# Design review: a minibinder against a DUF5004 protein

The target was a DUF5004 domain-containing protein from Bacteroidota.

Target sequence: MKYNYKAKRIYLALVAVVMLAATSCKTEKIVPGSEAPKNIAGNWRVIKATRNGTDLTSIIDFSQFRINFTDKGYSLVNKLPFLVSKDGAFTLDDPQYPYKITFTATGDKPVSTPFTYPIVNGKRQLSITFSPGCANNTYVYVLEKAN

Starting binder sequence: GIAGMIAYMKAVRLLDESDAPPEFKLQFLDEADQFAHKQLLEAAKQGDERAIKTARELLRLVSRVRQRVEASQ

Folding the sequences together gives this model.
């Protein structure tokens, strides 16, 4: 069975080229960016919630909870546990590709937590991780814009 | 890791130049974006500045290629 010998060698060569390119410094050419800062403004609803990896989405009713973001502020709608319980200001650690969000509830000290903003099925989602009190309980809210 | 992110960068560049259907390109770009966000968060937990930079470079590349696919549209 040597009919595909040349095809296999070409495929292996392509894989090897990709692996060699992966170790080169060419990836440094992907730097620049005049890209616009990430804009998370809008009304966001929880579509999935976990505690220590356990899915809470079908156990607790998240349907009325909203986080509204503006240019520099946020507000909370309805009652659910979260990192902060009052409205206030927020910042992101990087304007284009953040990994951390900082909330400053009115009158309170800033608190920071892990944050990602991936595209899932063509739409942006927010993933906000928080651990109220001790780090033994890690919650993750996955949110998408409300309709 | 950094090696996986570099492999994704190469794959995204090859995809960008290919004749693949836009739907396939966008689906792959979504996968690359999600991978890069997971790597970014993990790198941040470890304080690995090189991995943070690499993840952001991948995200930037994915964003540019996506914009090109959507503009061709």
């Amino acid at each position: 069975m040597k009919y595909n010998y040349k095809a296999k060698r070409i495929y292996l060569a392509l894989v090897a080229v990709v692996m060699l390119a992966a170790t080169s410094c060419k990836t440094e050419k992907i730097v620049p960016g005049s890209e616009a800062p990430k804009n998370i403004a809008g009304n966001w609803r929880v579509i999935k919630a976990t505690r220590n990896g356990t899915d809470l989405t079908s156990i607790i009713d998240f349907s009325q909870f909203r986080i509204n973001f503006t240019d520099k502020g946020y507000s909370l709608v309805n009652k659910l546990p979260f990192l902060v319980s009052k409205d206030g200001a927020f910042t992101l650690d990087d304007p284009q590709y953040p990994y951390k969000i900082t909330f400053t509830a009115t009158g309170d000290k800033p608190v920071s937590t892990p944050f990602t903003y991936p595209i899932v099925n063509g739409k942006r989602q927010l993933s906000i991780t928080f651990s109220p009190g001790c780090a033994n309980n890690t919650y993750v809210y996955v949110l998408e814009k409300a309709n | 890791g950094i090696a996986g992110m570099i492999a994704y960068m190469k794959a995204v560049r090859l995809l960008d130049e290919s004749d693949a259907p836009p739907e396939f390109k966008l689906q792959f770009l979504d996968e690359a974006d999600q991978f890069a966000h997971k790597q970014l968060l993990e790198a941040a937990k470890q304080g690995d500045e090189r991995a943070i930079k690499t993840a952001r470079e991948l995200l930037r590349l994915v964003s540019r290629v996506r914009q090109r696919v959507e503009a061709s549209q």

All structures and binding effects described here were predicted by computation, not measured.

## The loop beyond target Ile119

Trial 1 changed binder Asp30 to His in helix 2. The aspartate had rested against target Ile119 and hydrogen-bonded to the backbone of target Gly122. The variant ranked far lower than the starting design and was dropped. It could not be placed reliably on the target, perhaps because a bulkier ring could not reproduce the carboxylate's bond to the loop.

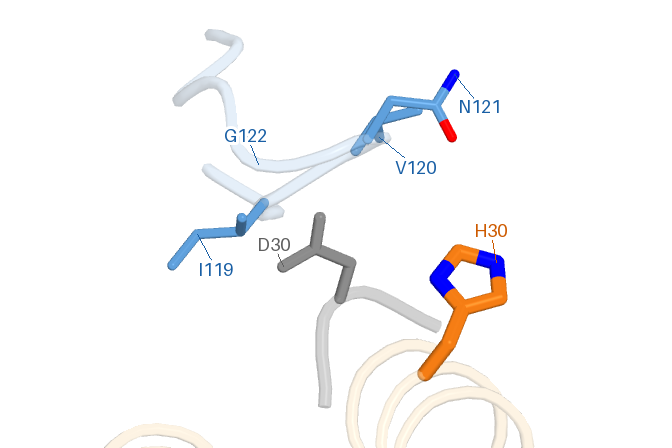
Binder Asp30 to His beside target Ile119 and Gly122, with the old side chain gray, the new one orange and target residues blue. In every panel, a dashed line is a polar contact in that particular model; the text goes by what most predictions agree on, which may be fewer bonds.

## Around target Tyr97

In trial 2, the mutation was Ser63 to Asp in binder helix 3, where serine had only grazed target Glu35 and Tyr97. The predicted effect was positive, and this became the running best. In a shifted pose, Asp63 formed a salt bridge with target Lys38 and both packed against and hydrogen-bonded to target Tyr97. The carboxylate probably helped by engaging partners that serine was too short to use.

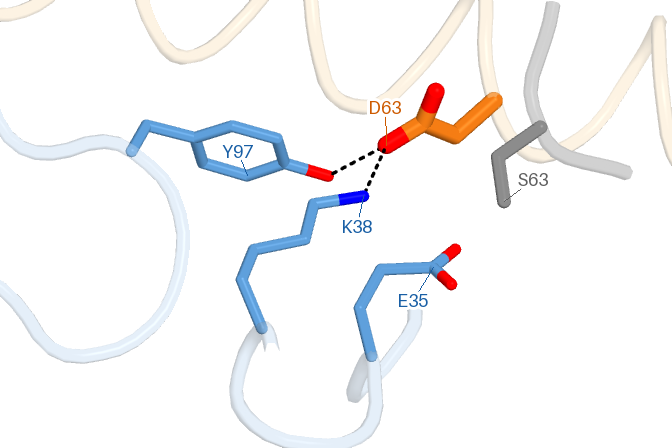
Binder Ser63 to Asp, with target Glu35, Lys38 and Tyr97.

Trial 3 combined Leu59 to Phe, Arg60 to Ile and Arg66 to His in binder helix 3. On the target, Leu59 had touched Tyr97, Arg60 had touched Glu35 and Tyr97, and Arg66 had touched Ile119. The combination scored far below the running best and gave no dependable pose. Reshaping two neighbours of target Tyr97 may have spoiled the fit, but no single mutation could be blamed.

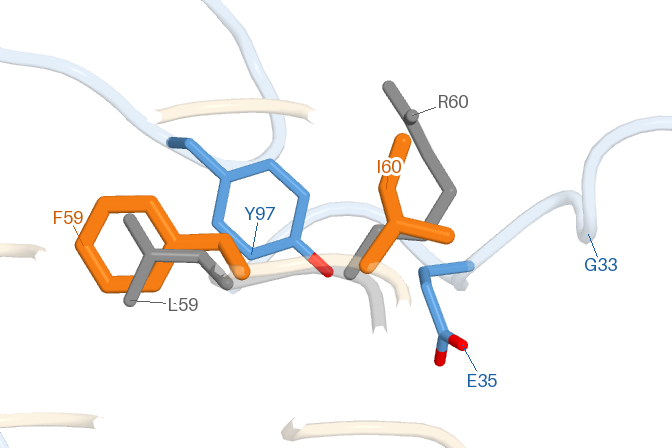
Binder Arg60 to Ile and Leu59 to Phe, overlaid on the earlier pose near target Glu35 and Tyr97.

Trial 4 altered each binder helix, with Glu17 to Met, His37 to Asn and Arg60 to Tyr. Glu17 had formed a salt bridge with target Lys26, His37 had lain against target Thr116, Tyr117 and Pro118, and Arg60 had met target Glu35 and Tyr97. The modelled interaction got stronger, and all three mutations were carried forward in the running best.

Met17 had no lasting target contact and Asn37 kept only target Thr116, while Tyr60 packed against target Ile30, Val31, Pro32, Glu35 and Tyr97. The pose shifted, bringing binder Glu57 onto target Ile30 and binder Arg64 into a salt bridge with target Glu28, though binder Asp16 also approached that like-charged glutamate. An aromatic ring spanning two target loops was a plausible source of the gain, but it was never tested alone.

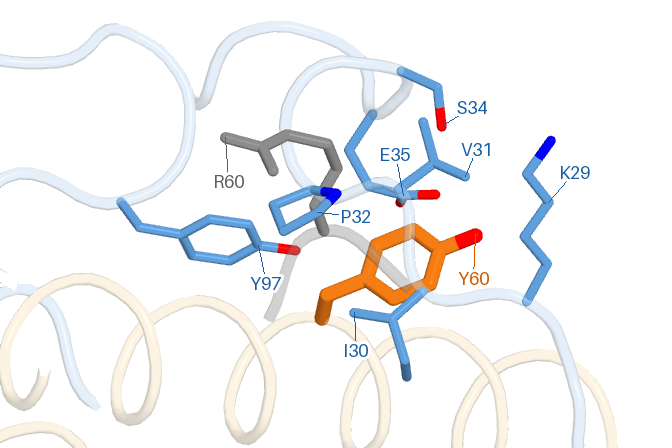
Binder Arg60 to Tyr, with target Ile30, Val31, Pro32, Glu35 and Tyr97.

Trial 5 changed Arg56 to His in binder helix 3. On the target, the arginine had made a salt bridge with Asp93, packed against Asp94, Tyr97 and Tyr99, and hydrogen-bonded to the Tyr97 backbone. The variant ranked far lower than the running best, with no reliable placement. Histidine, shorter and mostly neutral, probably lacked the reach and charge this acidic loop favored.

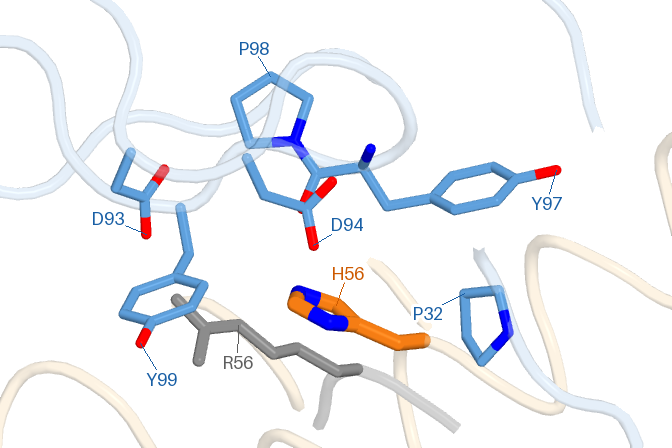
Binder Arg56 to His, with target Asp93, Asp94, Tyr97 and Tyr99.

## The target's Glu28 loop and Thr116 strand

Trial 6 tested Arg13 to Lys in binder helix 1, where arginine had hydrogen-bonded to the backbone of target Glu28. It scored below the running best. Lysine only brushed target Thr27 and Ile30, and binder Arg64 lost its salt bridge with target Glu28, although binder Arg56 gained one with target Asp94. Since the charge was preserved, arginine's length and hydrogen-bonding geometry likely mattered.

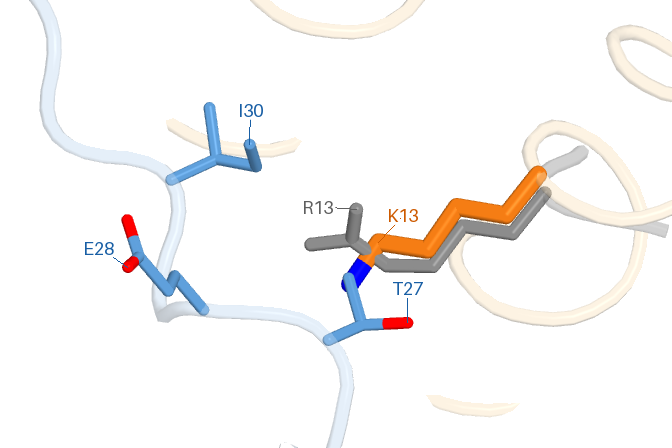
Binder Arg13 to Lys, with target Thr27, Glu28 and Ile30.

In trial 7, Asn37 to Gln lengthened a binder helix 2 side chain that had touched target Thr116. Relative to the running best, the predicted effect was negative. Glutamine met target Tyr117 and Pro118 instead, while binder Glu57 lost target Ile30 and binder Tyr60 lost target Pro32. The extra length may have disturbed packing across the interface.

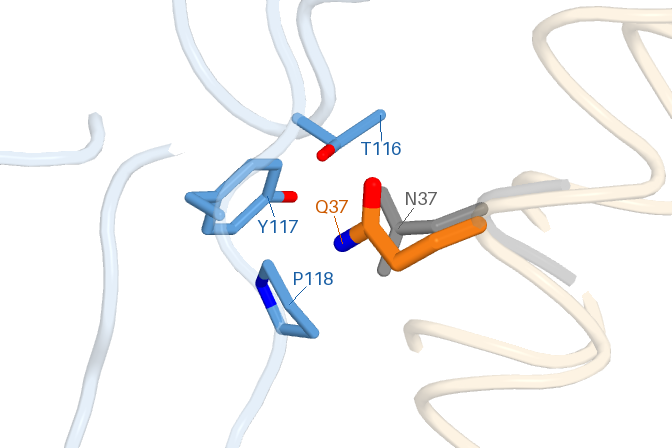
Binder Asn37 to Gln, with target Thr116, Tyr117 and Pro118.

Trial 8 changed Glu57 to Val in binder helix 3, where glutamate had leaned on target Ile30. The design ranked lower than the running best. Valine found no steady partner, and the salt bridge from binder Arg64 to target Glu28 disappeared. The short, branched side chain probably could not reach the loop, and relief of like-charge pairings at binder Asp16 and Asp63 did not compensate.

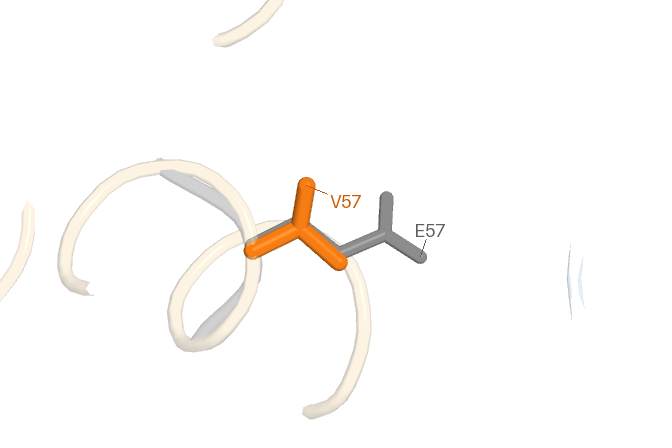
Binder Glu57 to Val, with the old binder overlaid on the new pose and no target residue near enough to draw.

## The target loops along binder helix 3

Trial 9 tried binder Arg56 to Asn, replacing the side chain that paired with target Asp93 and lay against target Asp94, Tyr97 and Tyr99. It scored far below the running best, and no trustworthy pose emerged. A small neutral amide presumably supplied neither the salt bridge nor the extended packing.

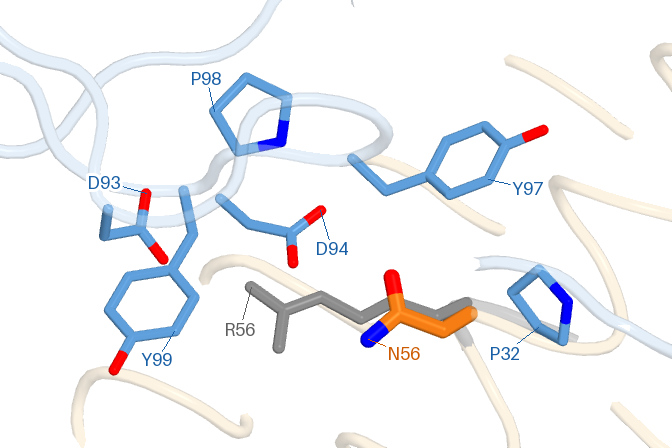
Binder Arg56 to Asn, overlaid on the earlier pose near target Asp93, Asp94, Tyr97 and Tyr99.

Trial 10 joined binder Leu59 to Ile, Arg64 to Gln and Arg66 to Ala. Leu59 had touched target Tyr97, Arg64 had paired with target Glu28, and Arg66 had rested on target Ile119 near the like charge of target Arg124. The modelled interaction became much weaker than in the running best. Without a reliable pose, the cause stayed uncertain, though lost charge pairing and reduced packing were both plausible.

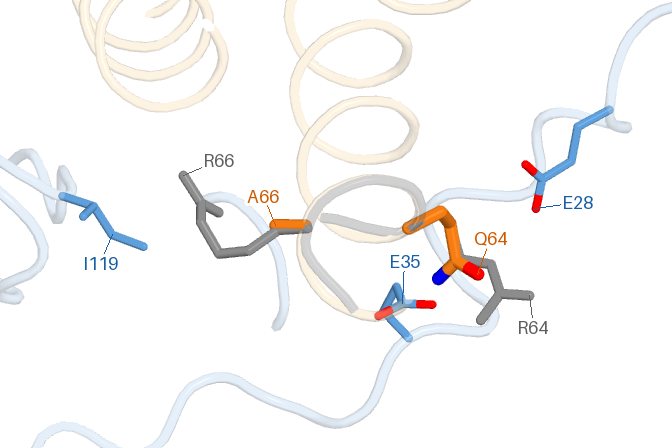
Binder Arg64 to Gln and Arg66 to Ala, overlaid on the earlier pose near target Glu28, Glu35 and Ile119.

In trial 11, binder Glu57 to Tyr put a ring where glutamate had touched target Ile30. This ranked lower than the running best. Tyr57 reached target Ile30 and Val31, but the pose shifted and binder Tyr60 lost those same residues. The tyrosines may have competed for one surface, at a cost that new contacts from binder helix 1 did not offset.

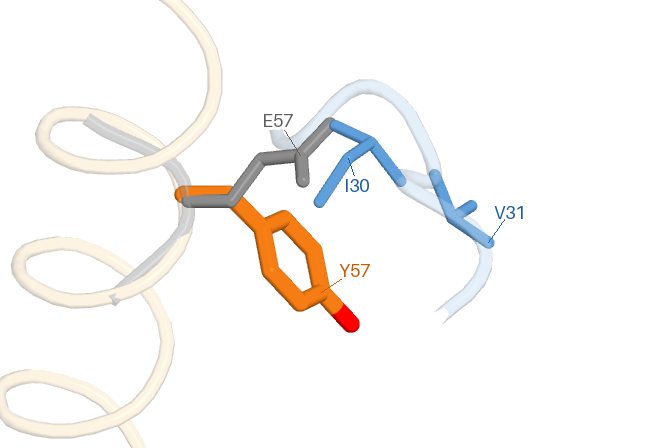
Binder Glu57 to Tyr beside target Ile30 and Val31, with the old binder overlaid on the new pose.

Trial 12 combined binder Asp19 to Leu, Glu57 to Ile and Leu59 to Arg. Asp19, in a loop, had no stable target contact, while Glu57 had touched target Ile30 and Leu59 target Tyr97. The predicted effect was strongly negative against the running best, and the pose was unresolved. A charge in place of leucine's nonpolar packing may have been costly, but the trial did not isolate it.

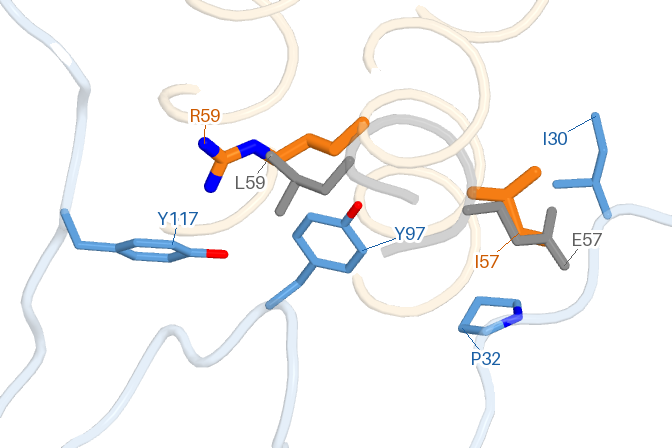
Binder Leu59 to Arg and Glu57 to Ile, with target Ile30, Pro32, Tyr97 and Tyr117.

Trial 13 made binder Glu57 to Ser, shortening the side chain that lay on target Ile30. It scored below the running best. Serine hydrogen-bonded to the backbone of target Val31 in a shifted pose, but binder Tyr60 lost target Ile30 and binder Arg64 lost its bridge to target Glu28. Together with valine and tyrosine, this suggested that glutamate helped keep its neighbours aligned with the loop.

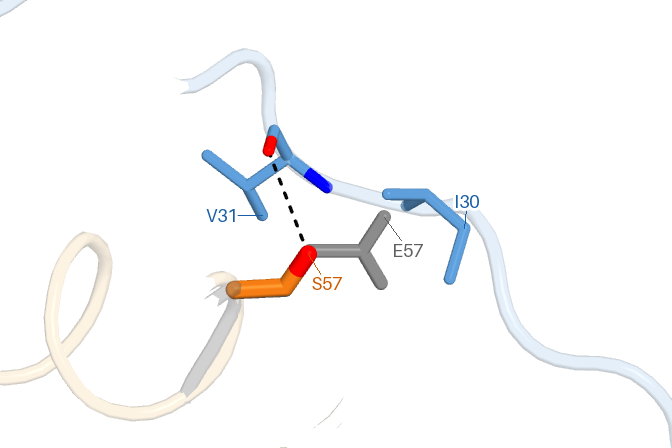
Binder Glu57 to Ser beside target Ile30 and Val31, with the old binder overlaid on the new pose.

## The backbone of target Ile119

Trial 14 brought together binder Asp19 to Trp, Asp33 to Leu and Gln34 to Glu. Asp19 had lacked a steady partner, whereas Asp33 and Gln34 in helix 2 had hydrogen-bonded to the backbone of target Ile119, with Gln34 also touching target Val120. The variant ranked lower than the running best.

Leu33 packed against target Pro118 and Ile119, but neither Trp19 nor Glu34 held a contact. As the pose shifted, binder Asn37 gained a backbone bond to target Tyr117 and binder Asp30 lost its bond to target Gly122. The new contacts apparently did not repay the lost hydrogen bonds, though each mutation's share was unknown.

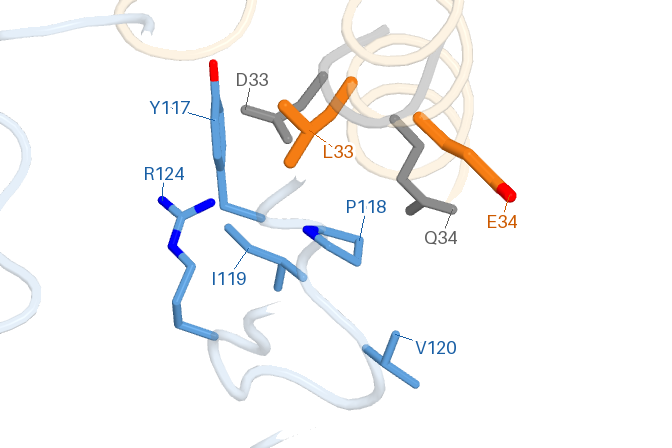
Binder Asp33 to Leu and Gln34 to Glu, with target Pro118, Ile119 and Val120.

## The target loop from Asp93 to Tyr99

Trial 15 tested binder Leu14 to Glu, Asp19 to Asn and Arg56 to Lys. Leu14 in helix 1 had grazed target Val15, Asp19 had no regular contact, and Arg56 had engaged target Asp93, Asp94, Tyr97 and Tyr99. The design scored far below the running best.

Glu14 and Asn19 made no lasting contacts. Lys56 kept both target tyrosines and paired with target Asp94 instead of Asp93, but lacked the backbone bond to target Tyr97. Binder Asp63 also lost that tyrosine. Positive charge alone seemed insufficient at position 56, although the other mutations may have contributed.

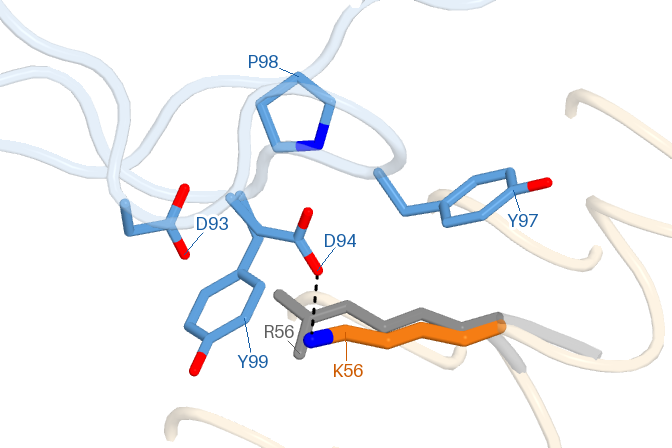
Binder Arg56 to Lys, with target Asp93, Asp94, Tyr97 and Tyr99.

Trial 16 combined binder Arg13 to Lys, Arg56 to Glu and Arg68 to Phe. Arg13 had bonded to the backbone of target Glu28, Arg68 in helix 3 had paired with its side chain, and Arg56 had held the target's Asp93 loop. The modelled interaction got far weaker than in the running best.

The binder took a different pose, with Lys13 and Phe68 disengaged and Glu56 hydrogen-bonding to target Asn137 and Tyr139. Repulsion from the target's aspartates may have helped displace it.

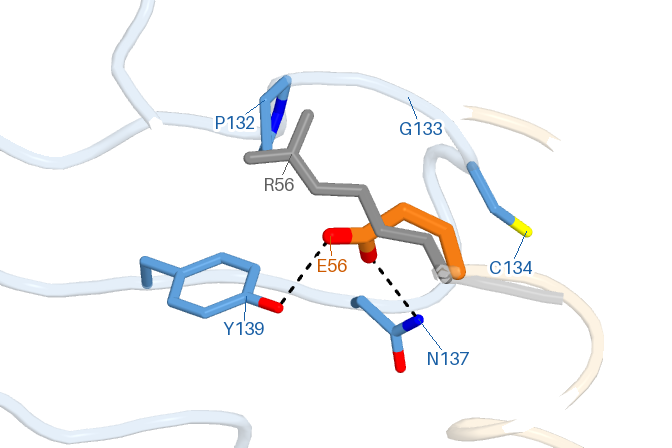
Binder Arg56 to Glu near target Pro132, Asn137 and Tyr139, with the old binder overlaid on the new pose.

Trial 17 made binder Asp30 to Gly, Leu40 to Met and Arg68 to Gly. On the target, Asp30 had contacted Ile119 and Gly122, Leu40 in helix 2 had rested on Tyr99, and Arg68 had paired with Glu28. The result ranked lower than the running best.

In a shifted pose, Met40 still touched target Tyr99, Gly30 only skimmed target Ile119, and neither Gly68 nor binder Arg64 bridged to target Glu28. These losses, and glycine's tendency to loosen helices, may have outweighed new salt bridges to target Asp94 and Arg124.

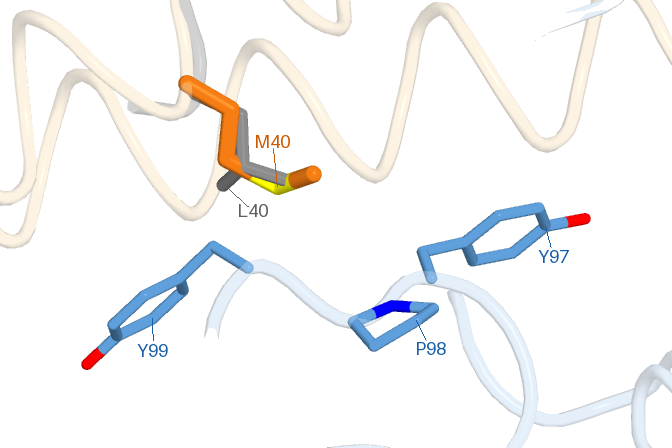
Binder Leu40 to Met, with target Tyr97, Pro98 and Tyr99.

## The whole interface

The best design came from trial 4 and carried Glu17 to Met, His37 to Asn, Arg60 to Tyr and Ser63 to Asp. It ranked far higher than the start, with a confidently predicted interface.

Final binder sequence: GIAGMIAYMKAVRLLDMSDAPPEFKLQFLDEADQFANKQLLEAAKQGDERAIKTARELLYLVDRVRQRVEASQ

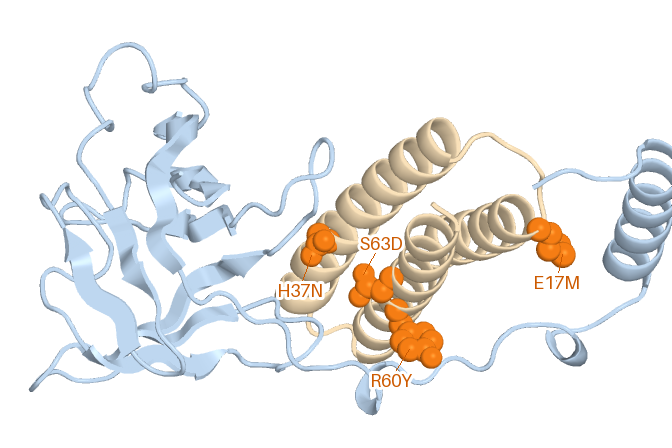
The final complex, with the target pale blue, the binder pale orange and side chains that differ from the start as orange spheres.

The predictions favored a binder anchored by arginine at position 56, offering charge, reach and a backbone hydrogen bond to the target's Asp93 loop. Every variant that replaced it scored far lower. Aspartate at binder position 63, facing target Lys38 and Tyr97, was the only isolated gain, while tyrosine at 60 and asparagine at 37 were favored as part of a group. Nonpolar binder residues covered the target's tyrosines, with Leu59 on Tyr97 and Leu40, Leu41, Ala44 and Ile52 on Tyr99, though most went untested.

On the flanks, the predictions favored binder Asp30, Asp33 and Gln34 for hydrogen bonds to the backbone of the target's Ile119 loop, binder arginines at 13, 64 and 68 around target Glu28, and binder Glu57 beside target Ile30. They disfavored treating lysine as equivalent to arginine, lengthening binder Asn37 to Gln, trading backbone hydrogen bonds for nonpolar packing, and adding a local contact at the expense of those made by binder Tyr60.